# Fitting a nanobody to a bacterial transcriptional regulator

The target is a bacterial transcriptional regulator, or possibly one domain of it. Its site is mostly helical, with hydrophobic side chains lying among charged ones.

Target sequence: MVLTRDFKETVKERAARDPAFAKAMLDEAATAFLNGEPHVARLILRDLVNASVGFEALAAQTNRPSKSLHRMLSEKGNPSMDNLAAIFGAVRERLGVSIVAHAVELA

Starting nanobody, numbered sequentially rather than by an antibody scheme: EVQLVESGGGLVQPGRSLTLSCAASGFTISNYLMGWYRQAPGKQRELVAAIFRKYAVYADSVKGRFTISRDNAKNSIYLQMNSLRPEDTALYYCAADKYSDDGGYWGQGTQVTVSS

The two are predicted to dock like this:
């Protein structure tokens, strides 16, 4: 409980001042999703949006209600493929990055 | 039974290095938020470093000197402490938490003393 609060506060501060850290969060969210861990992807995306982009900016860019985006990225959220793609698209545009995926052999 | 067991503490001279280890049992650390706290006598417990999956955060006082890492295969985290200073003297605790604010776990701590 204390650890989660301390971590989230530090992440918010770091992501606001360090674009490379925000990019690393985006990379990990995409990686988690593509490797069958959508719950983890939603947790990271929610923190990334709260820490750098903001849900109101996300809502404006995706033309989706802020409440709907909050629900999509919640613990019990289940965004559609199109909604998830829009969220990733908006975040990567705001960070000024592209994501490239490469399959690698399992260890 | 959940346990977090710290090791690697000791007495070292200023400027030297130590590596702390924390071995977890009773749960799998891979999707837990893991961290190191420290507490010096008469002071509040403070976050030193924390790691979630592949990204980590640090207290300003240790940034650039300490590195947290995790090894999911060994179910362990580590704290590499370089360029140690007397003010790093503290009891160091491993902590684990589900990222959803459910209850967490604490180790018993390992003492680090940095002194001439």
């Amino acid at each position: 409980m204390v650890l989660t609060r301390d971590f989230k506060e530090t992440v918010k501060e770091r992501a606001a001042r360090d674009p490379a850290f925000a990019k690393a969060m985006l990379d990990e969210a995409a990686t988690a999703f593509l490797n069958g861990e959508p719950h983890v992807a939603r947790l990271i995306l929610r923190d990334l949006v709260n820490a750098s982009v903001g849900f109101e900016a996300l809502a404006a860019q995706t033309n989706r209600p802020s409440k709907s985006l909050h629900r999509m990225l919640s613990e019990k959220g289940n965004p559609s493929m199109d909604n998830l793609a829009a969220i990733f698209g908006a975040v990567r545009e705001r960070l000024g990055v592209s994501i490239v995926a490469h399959a690698v052999e399992l260890a | 039974e959940v346990q977090l067991v710290e090791s690697g503490g000791g007495l070292v001279q200023p400027g030297r290095s130590l590596t702390l280890s924390c071995a977890a049992s009773g749960f799998t650390i891979s999707n837990y938020l893991m961290g190191w706290y420290r507490q010096a006598p008469g002071k509040q417990r403070e976050l030193v470093a924390a790691i979630f999956r592949k990204y980590a955060v640090y207290a300003d006082s240790v940034k650039g000197r300490f590195t947290i890492s995790r090894d999911n295969a060994k179910n362990s985290i580590y704290l590499q402490m370089n360029s140690l200073r007397p003010e790093d003297t503290a009891l160091y605790y491993c902590a684990a938490d589900k990222y959803s604010d459910d209850g967490g776990y604490w180790g018993q701590g390992t003492q680090v003393t940095v002194s001439s």

All structures and outcomes here come from computation, not experiment.

At the start, binder L33 in CDR1, A50, F52, Y55 and V57 in CDR2, and Y99 in CDR3 surround target F7. Binder R53 forms salt bridges with target E28 and E37. Each step changes the running best, initially this nanobody.

## CDR3 and CDR2 against the helices

Step 1. What is your call on Y99W: keep, cut or indifferent?

Prediction: Cut; modelled binding worsens. Tryptophan still lies against target F7, K8 and L43 but loses tyrosine's hydrogen bond to D47. CDR2 also loses some packing, suggesting that the larger ring disturbs the wider fit.

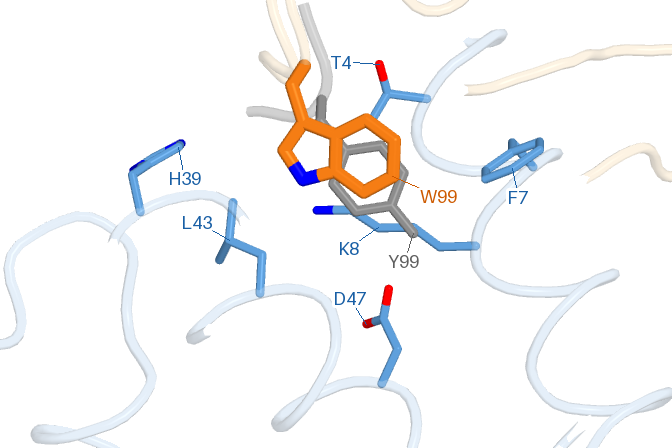
Y99W is shown with the old side chain gray, the new one orange and target residues, including F7, K8, L43 and D47, blue. Only one of the repeated predictions is pictured each time, with dashes for its possible hydrogen bonds; some don't hold up in repeat predictions, and the text doesn't count them.

Step 2. Is Y55L a gain-of-affinity change?

Prediction: Yes, computed affinity improves, and Y55L joins the running best. Leucine gives up target F7, F21 and I44, keeps M25 and E28, and picks up A24. A smaller aliphatic group may sit more comfortably against this helix.

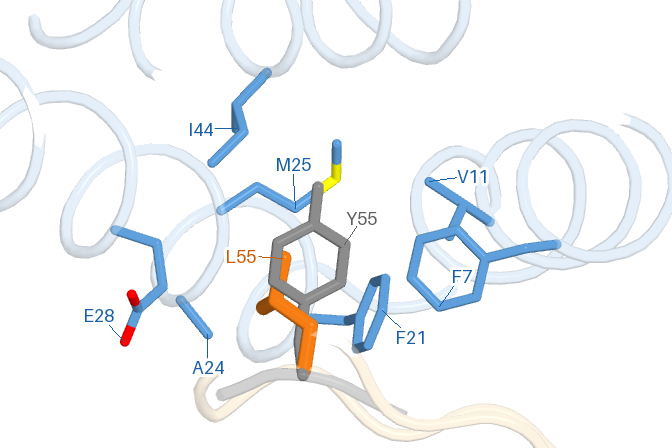
Y55L is shown among target F7, F21, A24, M25 and E28.

Step 3. Does the Y99F variant gain or lose affinity?

Prediction: Neither; expected affinity is about the same, and the binder keeps Y99. Phenylalanine retains target F7 and L43, trades K8 for T4, and cannot hydrogen-bond to D47. The hydroxyl therefore seems dispensable in this background.

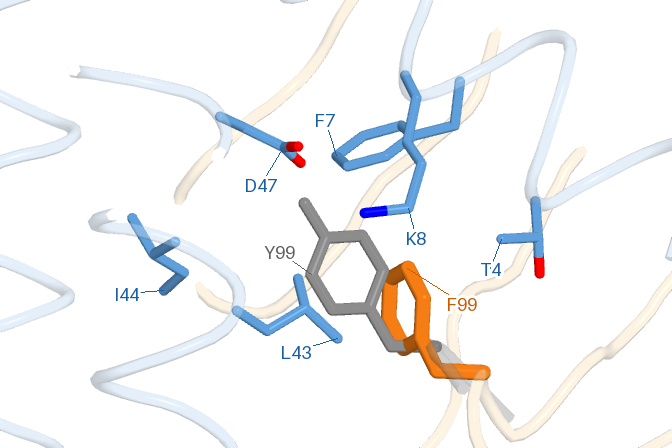
Y99F is shown beside target T4, F7, L43 and D47.

Step 4. What is the impact of A56E/Y99W on binding strength?

Prediction: Computed binding strength decreases, so neither change stays. Binder position 56 only grazes target R14 and F21 either way, while tryptophan reaches target I44 but loses the D47 hydrogen bond. The result echoes Y99W alone, though A56E's share is unknown.

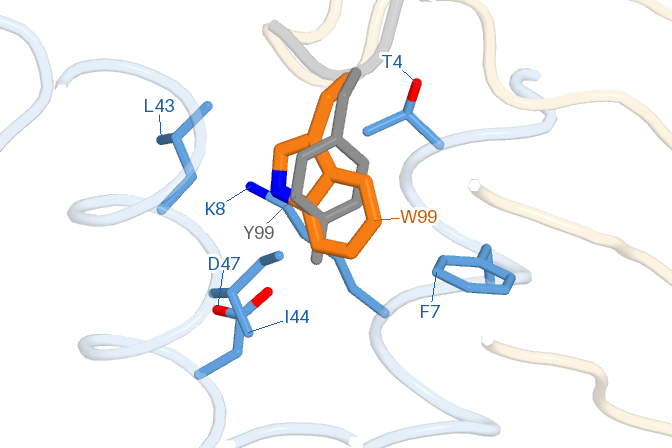
Y99W is shown near target F7, L43, I44 and D47.

Step 5. Can you tell whether K98L improves affinity?

Prediction: No, modelled affinity drops sharply, and K98 stays. This binder lysine makes a backbone hydrogen bond with target T4. The leucine variant cannot be placed reliably on the target, so contacts cannot explain the loss.

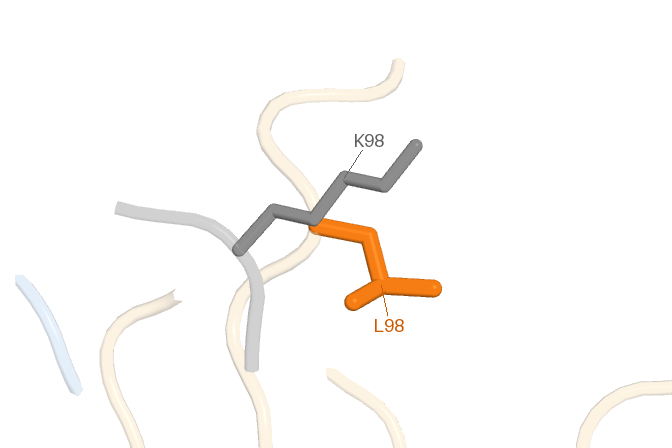
K98L is shown with no target residue near enough to draw.

Step 6. Would you keep K54E, cut it or call it indifferent?

Prediction: Indifferent; computed binding is essentially flat, and the running best stands. Both side chains rest against target E28. Reversing the charge beside an acid might seem costly, but the lysine has no salt bridge to lose.

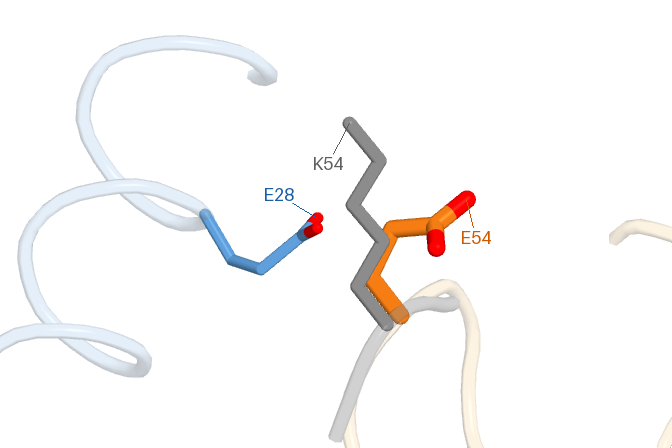
K54E is shown next to target E28.

## The loops around target T4, F7 and K8

Step 7. Is L33I/A56I a gain-of-affinity pair?

Prediction: Yes, expected affinity improves, and both changes carry forward. Binder I33 covers target L3, T4 and F7 as leucine does, and position 56 remains peripheral. Binder K54 and Y99 gain backbone hydrogen bonds with target E28 and K8, respectively, and Y99 reaches target I44, while binder R53 loses its E28 salt bridge. The loops may settle better, but neither change can be credited alone.

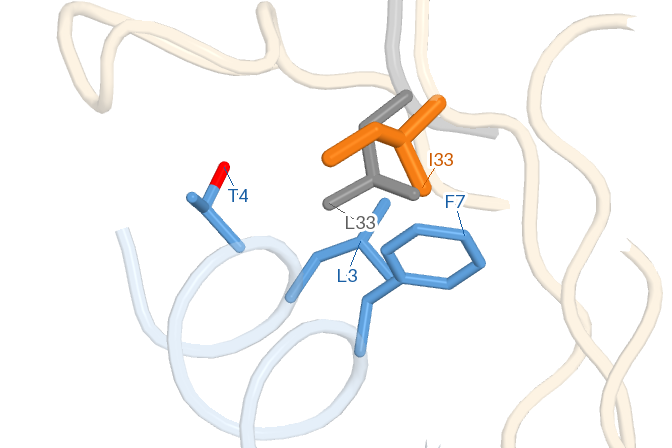
L33I is shown against target L3, T4 and F7.

Step 8. Does Y99E gain or lose affinity for the target?

Prediction: It loses a great deal of modelled affinity and is dropped. Glutamate forms a salt bridge with target K8 but gives up F7, I44 and the D47 hydrogen bond. A charge pair apparently cannot replace the ring's packing.

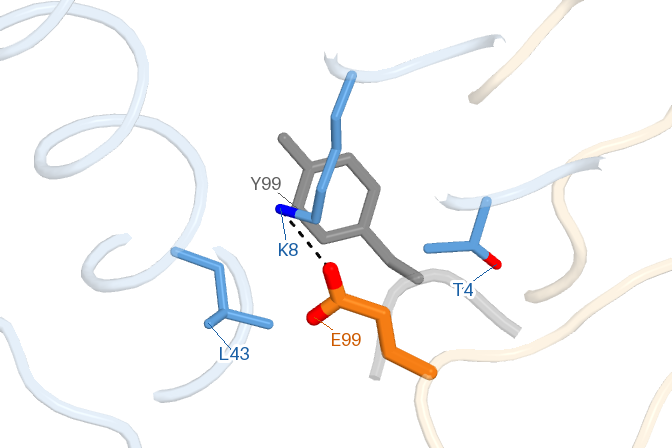
Y99E is shown near target T4, K8 and L43, with the old binder laid onto the new pose.

Step 9. How does I51L/Y99G affect binding strength?

Prediction: Computed binding strength falls steeply, and neither change stays. Binder position 51 hardly meets target F7 in either form. Glycine at 99 loses all the ring's packing and makes only a backbone hydrogen bond to target T4. That plausibly hurts, although the two changes are not separated.

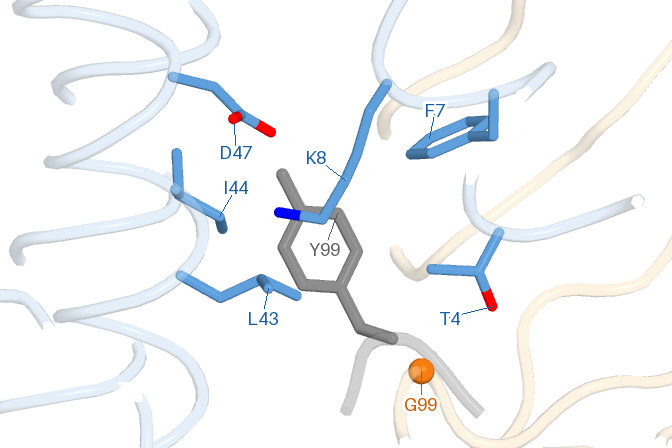
Y99G is shown with target T4, F7, L43 and I44.

Step 10. Could you say whether Y99S improves affinity?

Prediction: No, expected affinity drops greatly, and Y99 remains. Serine merely brushes target T4, K8 and L43. It offers a hydroxyl without tyrosine's reach or surface, supporting the inference that the ring matters most.

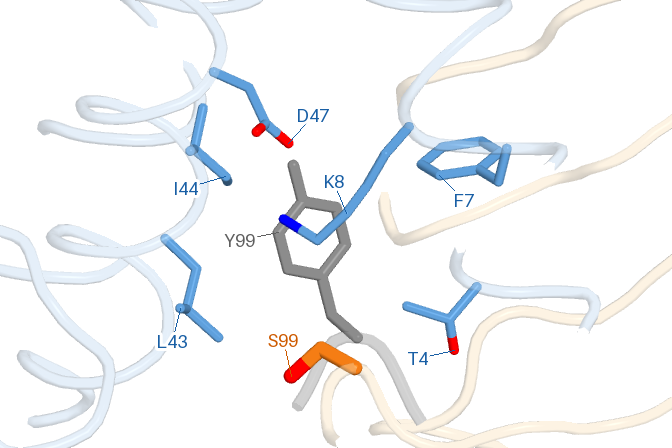
Y99S is shown among target T4, F7, K8, L43 and D47.

Step 11. What is your verdict on D97G: keep, cut or indifferent?

Prediction: Keep; modelled binding improves, and G97 enters the running best. Aspartate contacts target M1 and L3 and hydrogen-bonds to T4, whereas glycine scarcely reaches them. Those losses do not explain a gain; perhaps removing a partly buried charge, or freeing the backbone, outweighs them.

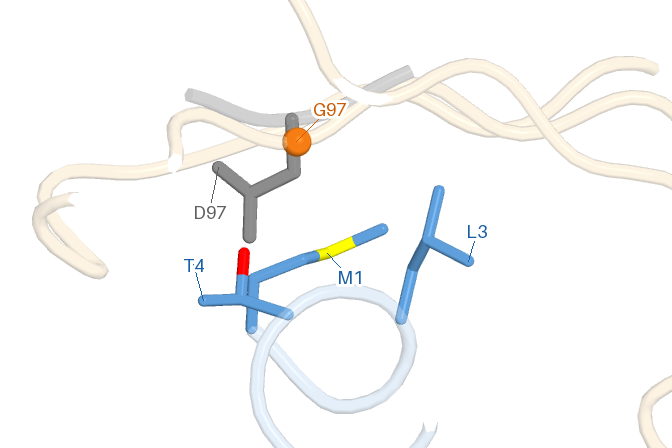
D97G is shown beside target M1, L3 and T4.

## The hydrophobic patch and its rim

Step 12. Does F52L bring a gain in affinity?

Prediction: No, it reduces computed affinity, so F52 stays. Phenylalanine spans target F7 and V40, while leucine holds only F7. New polar contacts, from binder N31 to target E37 and binder R53 to target E28, seem not to compensate.

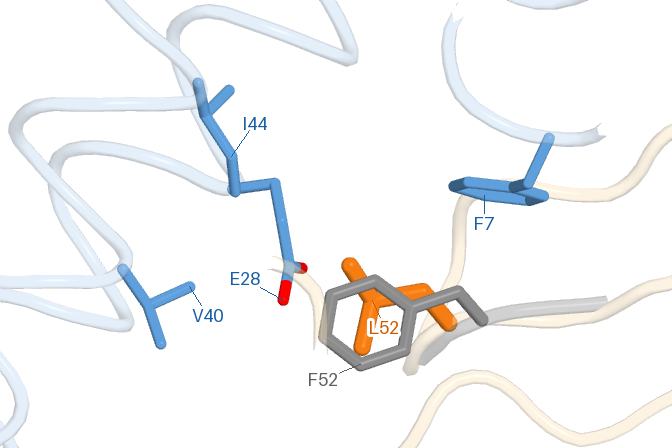
F52L is shown with target F7, E28, V40 and I44.

Step 13. Is affinity gained or lost with G97Y?

Prediction: Much of the expected affinity is lost, and glycine stays. Tyrosine reaches target F7, but binder I33 loses target L3 and T4, and binder Y37 loses its hydrogen bond to target D6. The added bulk probably crowds its neighbours.

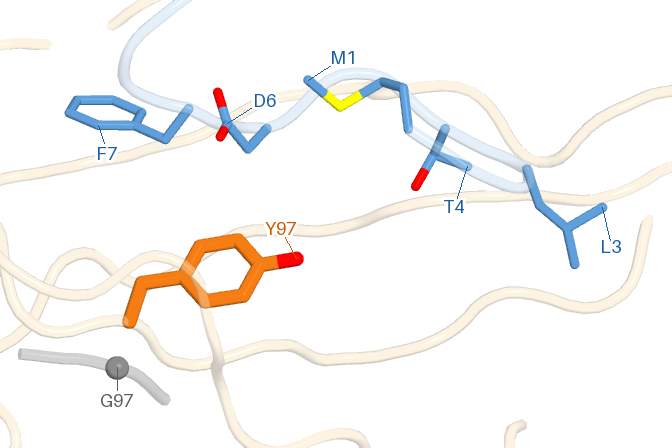
G97Y is shown near target L3, T4, D6 and F7.

Step 14. What does F52M/S100K do to binding strength?

Prediction: Modelled binding strength decreases, and the pair is dropped. Methionine keeps target F7 and exchanges V40 for I44. Lysine forms a salt bridge with target E75, which serine only skims. Losing the ring may be the cost, as with F52L, but neither change is isolated.

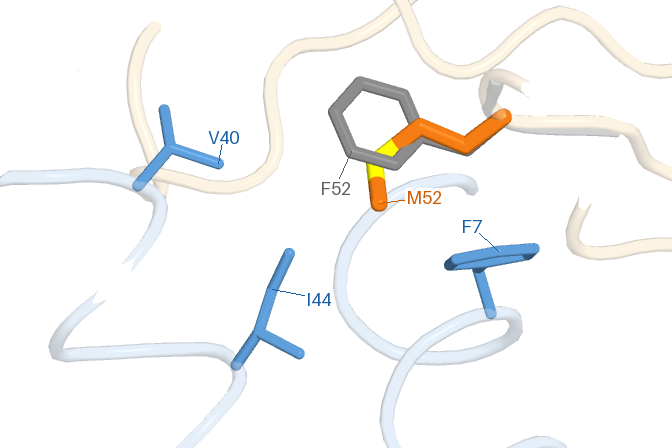
F52M is shown against target F7, V40 and I44.

Step 15. Would you expect I33L/Y99F to improve affinity?

Prediction: No, computed affinity drops sharply, and the running best stands. Both positions keep their packing partners, but binder position 99 loses its hydrogen bonds with target D47 and K8. Since Y99F is neutral in step 3, the cause may be I33L, a greater need for the hydroxyl in this background, or both.

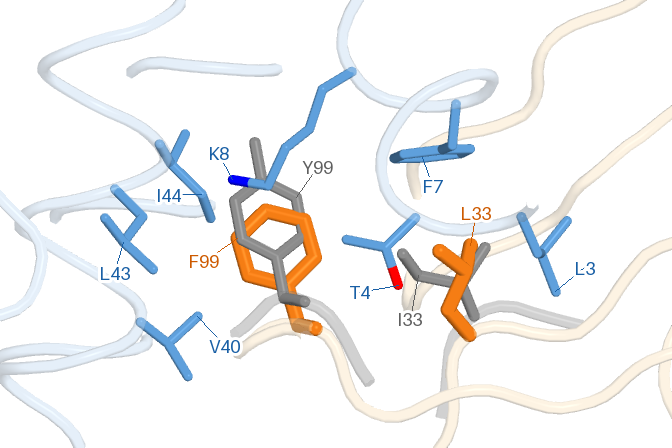
I33L and Y99F are shown with target L3, T4, F7, K8 and L43.

Step 16. Is L55Y a gain-of-affinity change in this background?

Prediction: No, it greatly reduces modelled affinity, so L55 stays. Tyrosine regains target F7 and I44 but gives up F21 and A24, both now touched by leucine. Together with step 2, this suggests that leucine fits the helix better.

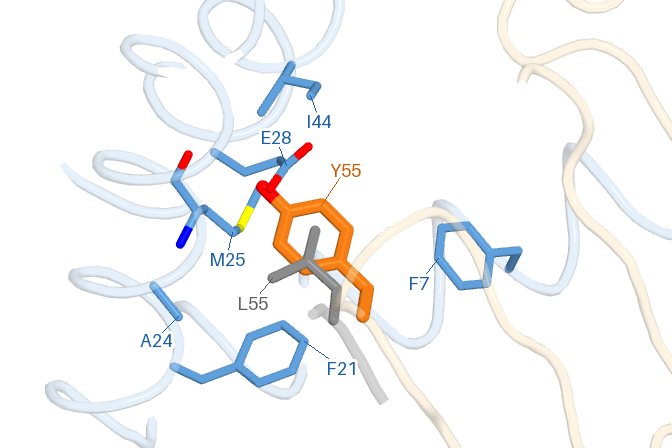
L55Y is shown among target F7, F21, A24 and I44.

## The target's N-terminal end

Step 17. Does the Y105M variant gain or lose affinity?

Prediction: Neither; expected affinity is about level, and Y105 stays. Tyrosine only grazes target M1, and methionine makes no lasting contact, so this position probably contributes little.

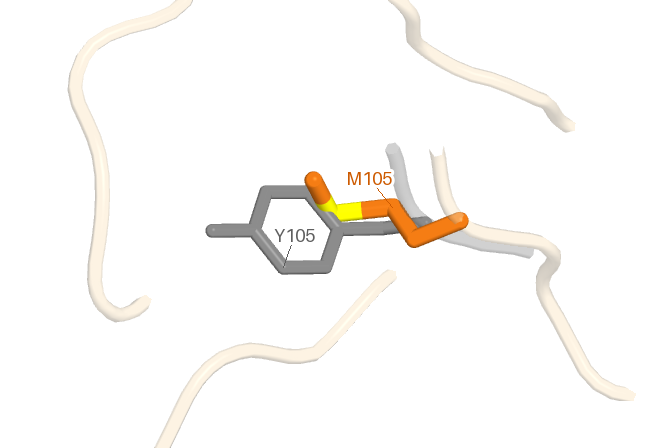
Y105M is shown with no target residue near enough to draw.

Step 18. What effect does I33A/K98V have on binding strength?

Prediction: Computed binding strength decreases greatly, and both changes are dropped. Alanine forfeits isoleucine's close packing with target L3, T4 and F7, while valine preserves the backbone hydrogen bond to T4. Lost packing is a plausible cause, but K98L alone also fares badly, so either change may contribute.

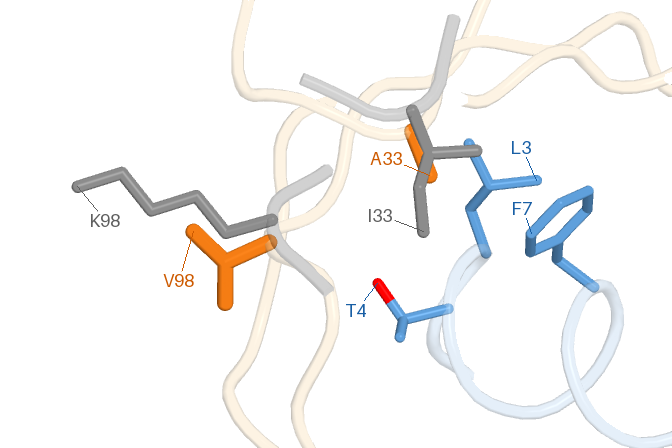
I33A and K98V are shown with target L3, T4 and F7.

## The whole interface

The overall best design carries L33I/Y55L/A56I/D97G. It is predicted to bind far better than the start, with a confidently modelled interface.

Final sequence: EVQLVESGGGLVQPGRSLTLSCAASGFTISNYIMGWYRQAPGKQRELVAAIFRKLIVYADSVKGRFTISRDNAKNSIYLQMNSLRPEDTALYYCAAGKYSDDGGYWGQGTQVTVSS

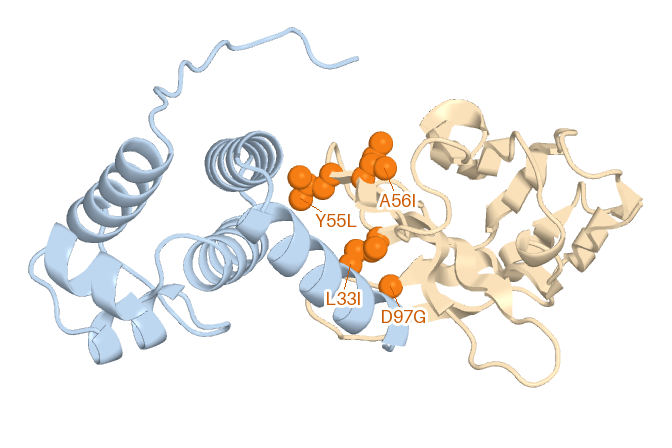
The final complex is shown with the target pale blue, the binder pale orange and side chains that differ from the start as orange spheres.

The predictions favor a binder that surrounds target F7 with well-sized hydrophobic groups. Binder position 99 does best with a single aromatic ring, most dependably tyrosine, which also reaches target D47. Position 52 favors phenylalanine across target F7 and V40, and position 55 favors leucine against target F21, A24 and M25. Isoleucine at binder position 33 covers target L3, T4 and F7, though its support comes only from paired changes. In CDR3, glycine is preferred at 97, and lysine is best retained at 98.

The predictions argue against tryptophan, glutamate or a small residue at binder position 99, and against tyrosine at 55 or 97. They also discourage trading hydrophobic packing for a salt bridge: on this target, they favor a close fit over added charge pairs.